Interviewer: The target is the 14 kDa phosphohistidine phosphatase from Lophotrochozoa: MAVHTVASCQAVVTETMPGKTAPVNPKLAQVPTVQIDASGTFKYILCKIYEGNNTSDYKYIVRGTADANFHADIYDYLDANLEAEGISCECVGGGKITHDPENKSITIFGKSQAYGPANHATTAGLLEEHFSDYTSITWSD

The starting nanobody, numbered sequentially along its chain, is: QVQLQESGGGLVQPGGSLRLSCAASGSTFGIIAMGWYRQPPGKQREWVATIFRGGSTFYADSVKGRFAISRDNAKNTVYLQMNDLKPEDTAVYYCNAGKGKTLSWGQGTQVTVSS

A model of the two together, with the target as the first chain:
């Protein structure tokens, strides 16, 4: 099992999506990039969103909550709301997040039975931008 | 089928408060999440807040700290407490409920924040 930090993954972050995480489409920019429970251990999904069929102009988003029994429950609600706004949503994997706000730390791990493992390095990069005051954001395969 | 009815909208001065209600009826078993959305005049509908069946809540940055979403499971009703209202909060507010792959929407309630 490999454990990585966001700081140790700066070369990996440049590999993961410099041009793909900054969408040119303002409609996608309005969709929150990160929505995860404030604390605890919970399921998460990593999704690619784009308008209509324009798959070349897309954004990654992270969604996670303990209140979903399955990764698909998170996906179904997300997809239905985005579809109502003309936004396509593709789940590209899942896993779990342990969010410890007391220690300003996040750990990303595991996989979804339905969607397989997300690219946790991608998720970590998004979480670092969202939780810029956190001291430890790490993942393992 | 899930039917949703919003209520509690109205005219309020800046700095005031309103409480919106969204009552769910029909086939409510299996609702995973309920949310509030709003459509300001001349703008696209935007997400405001979400509550999951187990109580997890999420808020848009523009309302965080001012709005609170809550749920009364016995009444199948979701609330949006809106405090410190601003003219920018003027919109038609819609409730939705997610069950499986299906969304149900209410018809909306008007909130107008004006002096």
């Amino acid at each position: 099992m490999a454990v990585h930090t966001v700081a140790s993954c700066q070369a990996v972050v440049t590999e993961t999506m410099p041009g793909k995480t900054a969408p040119v489409n303002p409609k996608l920019a309005q969709v929150p990039t990160v929505q995860i429970d404030a604390s605890g251990t919970f399921k998460y999904i990593l999704c690619k969103i784009y308008e209509g069929n324009n798959t070349s102009d897309y954004k990654y988003i992270v969604r996670g909550t303990a209140d979903a029994n399955f990764h698909a429950d998170i996906y179904d609600y997300l997809d239905a709301n985005l579809e109502a706004e003309g936004i396509s949503c593709e789940c590209v994997g899942g896993g779990k997040i342990t969010h410890d706000p007391e220690n300003k730390s996040i750990t990303i791990f595991g996989k979804s039975q339905a969607y397989g493992p997300a690219n946790h390095a991608t998720t970590a990069g998004l979480l670092e931008e969202h939780f810029s005051d956190y001291t430890s954001i790490t993942w393992s395969d | 089928q899930v039917q949703l009815q919003e209520s509690g909208g109205g005219l309020v001065q800046p700095g005031g408060s309103l409480r919106l209600s969204c009552a769910a009826s029909g086939s409510t078993f299996g609702i995973i999440a309920m949310g509030w959305y709003r459509q300001p005049p001349g703008k696209q509908r935007e997400w405001v807040a979400t509550i999951f069946r187990g109580g997890s809540t999420f808020y848009a940055d523009s309302v965080k700290g001012r709005f609170a979403i809550s749920r009364d499971n016995a009444k199948n009703t979701v609330y949006l407490q809106m405090n410190d209202l601003k003219p920018e909060d003027t919109a038609v507010y819609y409730c939705n409920a997610g069950k499986g792959k299906t969304l149900s929407w209410g018809q909306g309630t008007q909130v107008t924040v004006s002096s």

Every structure here, and every verdict on binding, is computed rather than measured.

Interviewer: F to D at position 52 of the binder: keep or toss?

Designer: Toss; predicted binding is far worse. In CDR2, F52 rests against the target's T65 and D67, while the variant has no reliable docking position. Aspartate probably fails by removing a broad packing surface and putting negative charge beside that acidic D67.

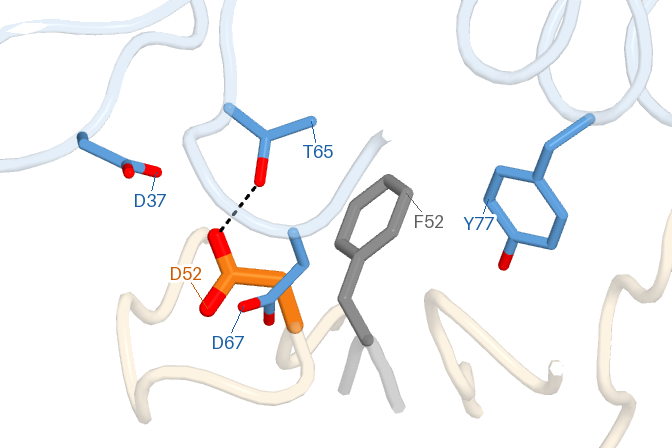
F to D at position 52 near target D37, T65, D67 and Y77, with the old side chain gray, the new one orange and target residues blue. In every panel, a dashed line is a polar contact in that particular model; the text goes by what most predictions agree on, which may be fewer bonds.

Interviewer: Does binding survive G to R at position 55 intact?

Designer: Yes, and it is predicted to improve greatly, making this the best design so far. Glycine and arginine both form a backbone hydrogen bond from CDR2 to target D67, so the contacts don't explain the gain. Positive charge may suit this acidic patch, though no salt bridge appears.

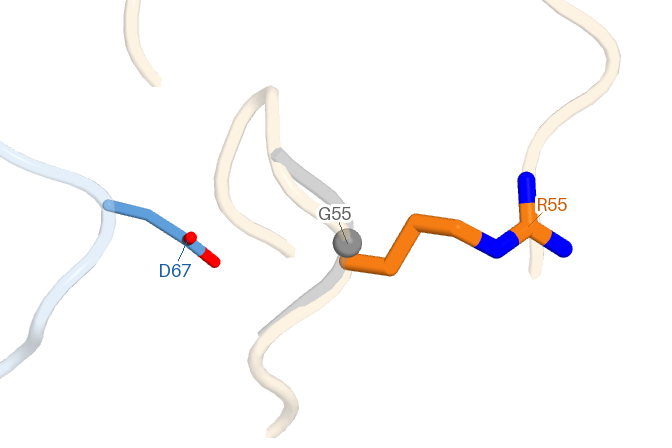
G to R at position 55, beside target D67.

Interviewer: Is the variant with I to Q at position 32 going to bind worse?

Designer: Yes, worse in the prediction, so isoleucine stays. I32, in CDR1, packs against D73 on a target helix. Glutamine instead forms a hydrogen bond with that residue's backbone, which apparently doesn't compensate for the lost nonpolar packing.

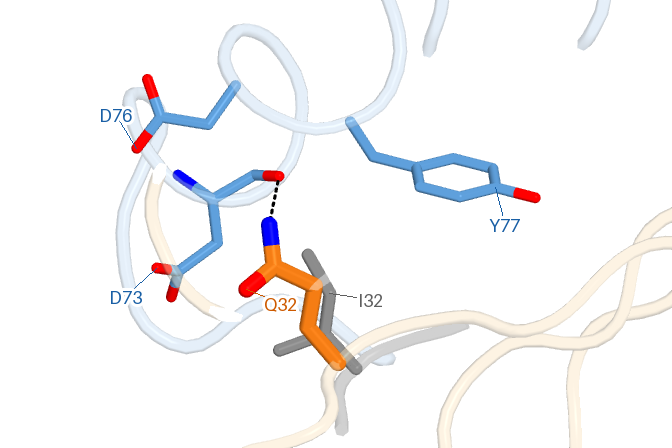
I to Q at position 32, with target D73, D76 and Y77.

Interviewer: Is binding gained or reduced with T to I at position 102?

Designer: Sharply reduced, by the modelling, so we retain threonine. T102 has no consistent contact with the target, yet isoleucine leaves the complex without a dependable arrangement. The contacts offer no explanation. Perhaps threonine helps shape CDR3, where its neighbours K101 and L103 do touch the target.

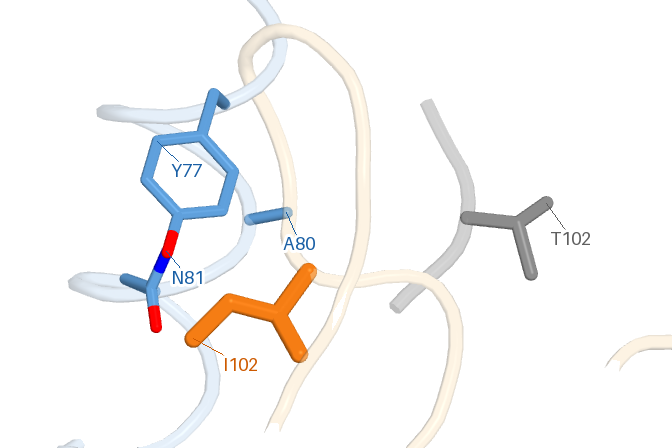
T to I at position 102, with the variant laid onto the earlier design's pose near target Y77, A80 and N81.

Interviewer: I'm worried F to W at position 58 might wreck binding. Should I be?

Designer: Yes, binding is predicted to worsen greatly, so this one is dropped. F58, in CDR2, lies against target Q35, I36 and D37. Tryptophan packs on Q35, I36, R63, G64 and T65, with hydrogen bonds to D37 and the G64 backbone. Elsewhere, though, hydrogen bonds disappear from binder G35 and N96 to target Y77, and from binder S56 to target T65. The larger ring may shift how the nanobody sits.

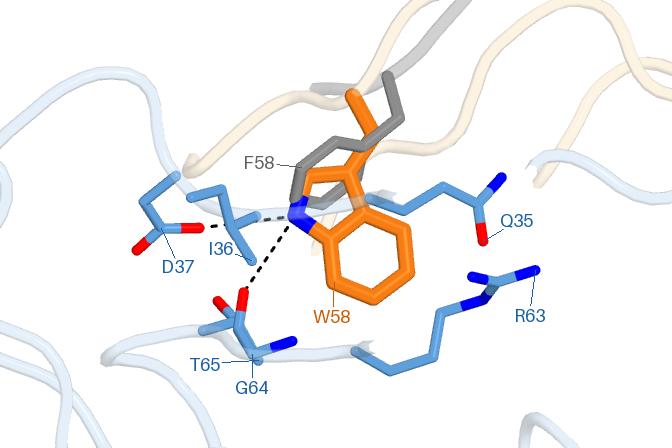
F to W at position 58, among target Q35, I36, D37, R63, G64 and T65.

Interviewer: Is K to H at position 101 an upgrade over the best design so far?

Designer: No, it's a predicted downgrade, and lysine stays. K101, in CDR3, packs against target D76 and forms a salt bridge with it. Histidine touches target D76, D79 and A80 and hydrogen bonds to D79, but the bridge is gone. Being shorter and mostly uncharged, it is probably a poorer partner for this acidic helix.

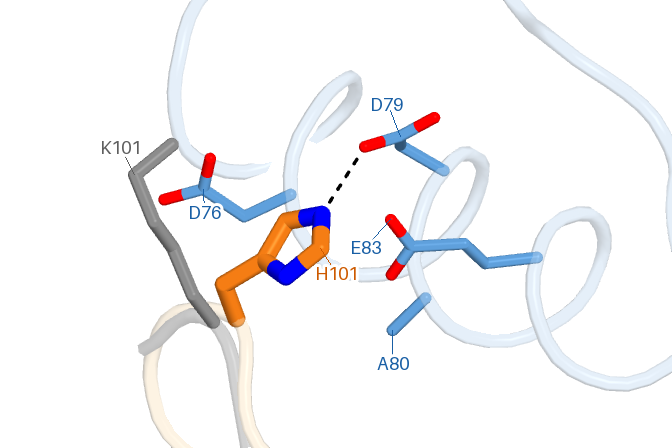
K to H at position 101, with target D76, D79, A80 and E83.

Interviewer: I to L at position 32: keep or toss?

Designer: Keep; computed binding improves, giving a new best design so far. Isoleucine packs only on target D73, whereas leucine also reaches A68 and Y77. Binder F52 gains contact with target Y77, and binder G54 gains a backbone hydrogen bond to target D67. Leucine's different branching seems to fit better while staying nonpolar. The same three hydrogen bonds vanish as with tryptophan at 58, so their loss alone can't explain that earlier result.

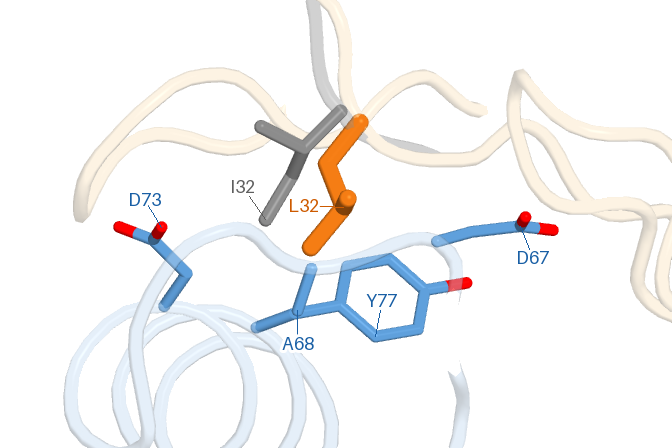
I to L at position 32, with target D67, A68, D73 and Y77.

Interviewer: Does binding come through R to Y at position 55 intact?

Designer: No, it is expected to weaken, so arginine remains. R55 has a backbone hydrogen bond to target D67, which tyrosine only grazes. Binder S56 also loses its hydrogen bonds to D67, although binder L32 now touches that residue. A neutral ring may both forfeit charge attraction and unsettle the loop.

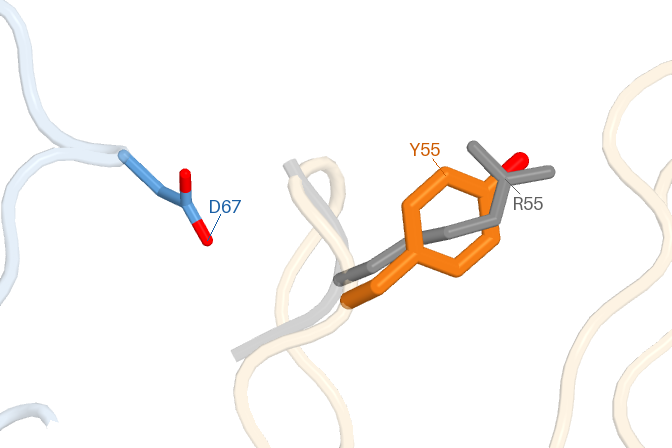
R to Y at position 55, beside target D67.

Interviewer: Will T to M at position 50 make the nanobody bind worse?

Designer: No, predicted binding is about equal, and we stay with threonine. Both side chains pack from CDR2 against target Y77. That suggests there is room for a longer, flexible residue, and that threonine's hydroxyl isn't essential.

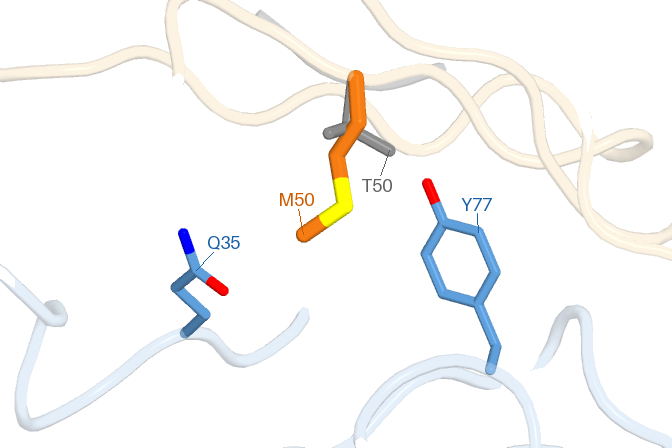
T to M at position 50, with target Q35 and Y77.

Interviewer: Do we gain or lose binding with G to H at position 98?

Designer: We lose a great deal in the prediction, so glycine stays. G98, in CDR3, just brushes target Y77, and with histidine no convincing complex emerges. There may be no space for a ring, or the loop may need glycine's backbone freedom.

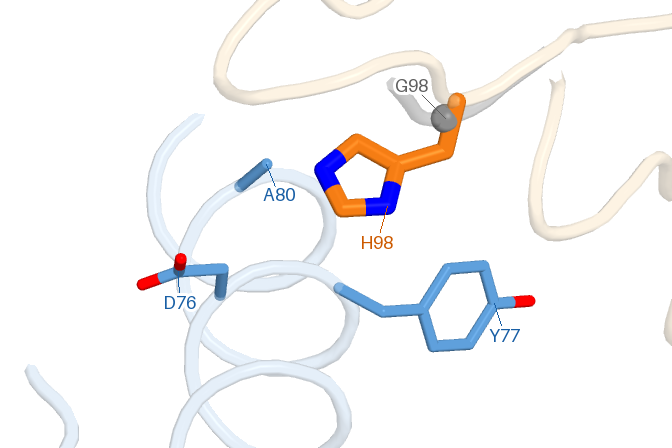
G to H at position 98, near target D76, Y77 and A80.

Interviewer: Should I worry about F to W at position 52?

Designer: No, it is predicted to enhance binding, and it becomes the best design so far. Phenylalanine packs on target T65, D67 and Y77; tryptophan keeps those and adds I74. The hydrogen bonds from binder G35, S56 and N96 also return. In exchange, binder L32 lets go of target A68 and Y77, and binder R53 loses a hydrogen bond to the target's D67 backbone. The larger ring likely fills the space between the target's strand and helix more completely.

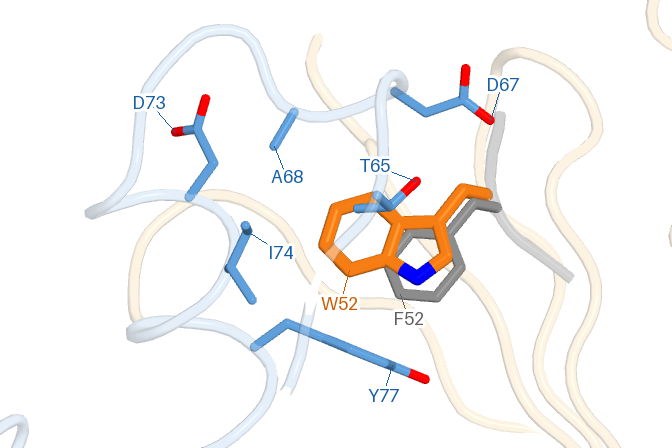
F to W at position 52, among target T65, D67, A68, D73, I74 and Y77.

Interviewer: Does N to G at position 96 beat the best design so far?

Designer: No, it's a large computed downgrade, and we keep asparagine. N96, in CDR3, hydrogen bonds to target Y77 and N81, while glycine makes no lasting contact. Binder Y37 and T50 pick up hydrogen bonds to target Y77, but binder G35 and L103 lose their hold on it, and binder R45 loses its salt bridge to target E85. The asparagine amide appears to anchor the nanobody along this helix.

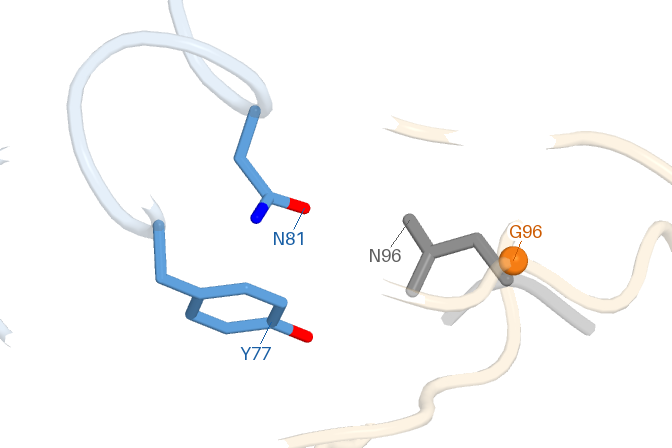
N to G at position 96, with target Y77 and N81.

Interviewer: F to N at position 58: keep or toss?

Designer: Toss; modelled binding is much worse. Phenylalanine covers target Q35 and I36, whereas the asparagine variant can't be placed on the target with confidence. A small polar side chain presumably can't supply the packing of the ring.

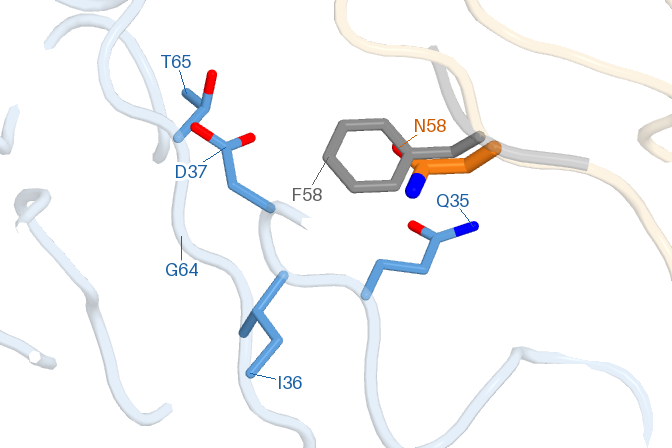
F to N at position 58, near target Q35, I36, D37, G64 and T65.

Interviewer: Does binding hold up with T to P at position 50?

Designer: No, the prediction is weaker binding, so threonine stays. It packs against target Y77, which proline hardly reaches. Since methionine preserves that contact and is tolerated, lost packing is a plausible cause. Proline may also distort the binder's strand.

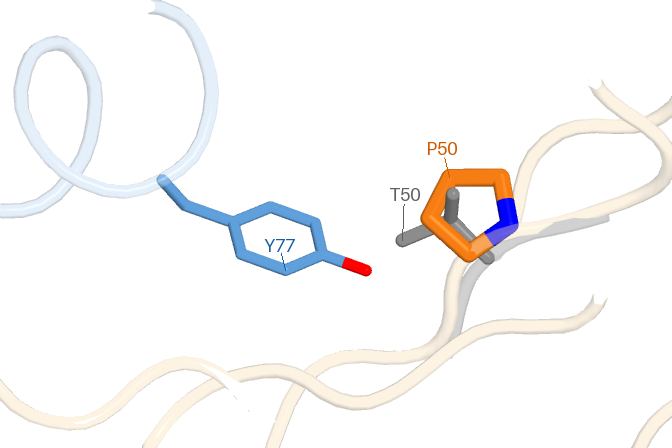
T to P at position 50, beside target Y77.

Interviewer: Is the variant with F to Y at position 58 going to bind worse?

Designer: Yes, far worse as predicted, so phenylalanine remains. Tyrosine preserves the packing on target Q35 and I36, and adds hydrogen bonds to D37 and to the backbones of D37 and G64. Binder G54 loses its backbone hydrogen bond to target D67, but that hardly explains so large a drop. Possibly, accommodating a polar group here costs more than the new bonds return, which would also fit tryptophan and asparagine.

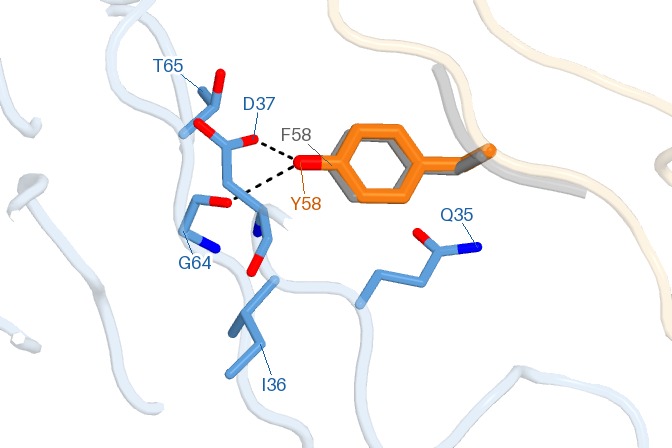
F to Y at position 58, with target Q35, I36, D37, G64 and T65.

Interviewer: Which design comes out best overall?

Designer: The one carrying three replacements: G to R at position 55, I to L at position 32 and F to W at position 52. It has a confidently modelled interface and is predicted to bind far better than the start.

Its sequence is: QVQLQESGGGLVQPGGSLRLSCAASGSTFGILAMGWYRQPPGKQREWVATIWRGRSTFYADSVKGRFAISRDNAKNTVYLQMNDLKPEDTAVYYCNAGKGKTLSWGQGTQVTVSS

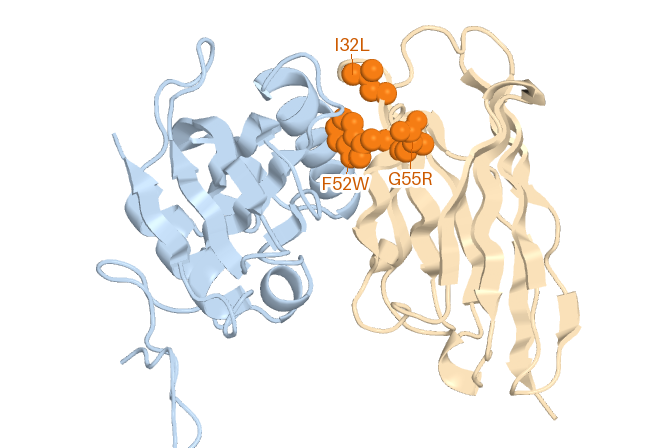
The whole final complex, with the target pale blue, the binder pale orange and the side chains that differ from the start as orange spheres.

Interviewer: What does this target want from a binder?

Designer: The predictions favor a close fit around target Y77, which binder A33, T50, W52 and L103 pack against and binder G35 and N96 hydrogen bond to. Along that helix, they favor leucine at binder position 32 against target D73, lysine at 101 for target D76, and asparagine at 96 for target Y77 and N81. Framework residues Y37 and R45 complete this side by engaging target N81 and E85.

Around target D67, they favor a large aromatic at binder position 52 and arginine at 55, within a loop where binder G54, R55 and S56 supply hydrogen bonds. Over target P32, Q35 and I36, the design relies on binder W47 and F58, with phenylalanine preferred to every alternative tried at 58.

In the binder, the predictions argue against negative charge at 52, glutamine at 32, proline at 50, tyrosine at 55 and histidine at 101. They also favor leaving N96, G98 and T102 alone, even though the latter two have little contact with the target. Extra contacts are no guarantee: both larger rings at 58 add hydrogen bonds, yet are predicted to bind far worse.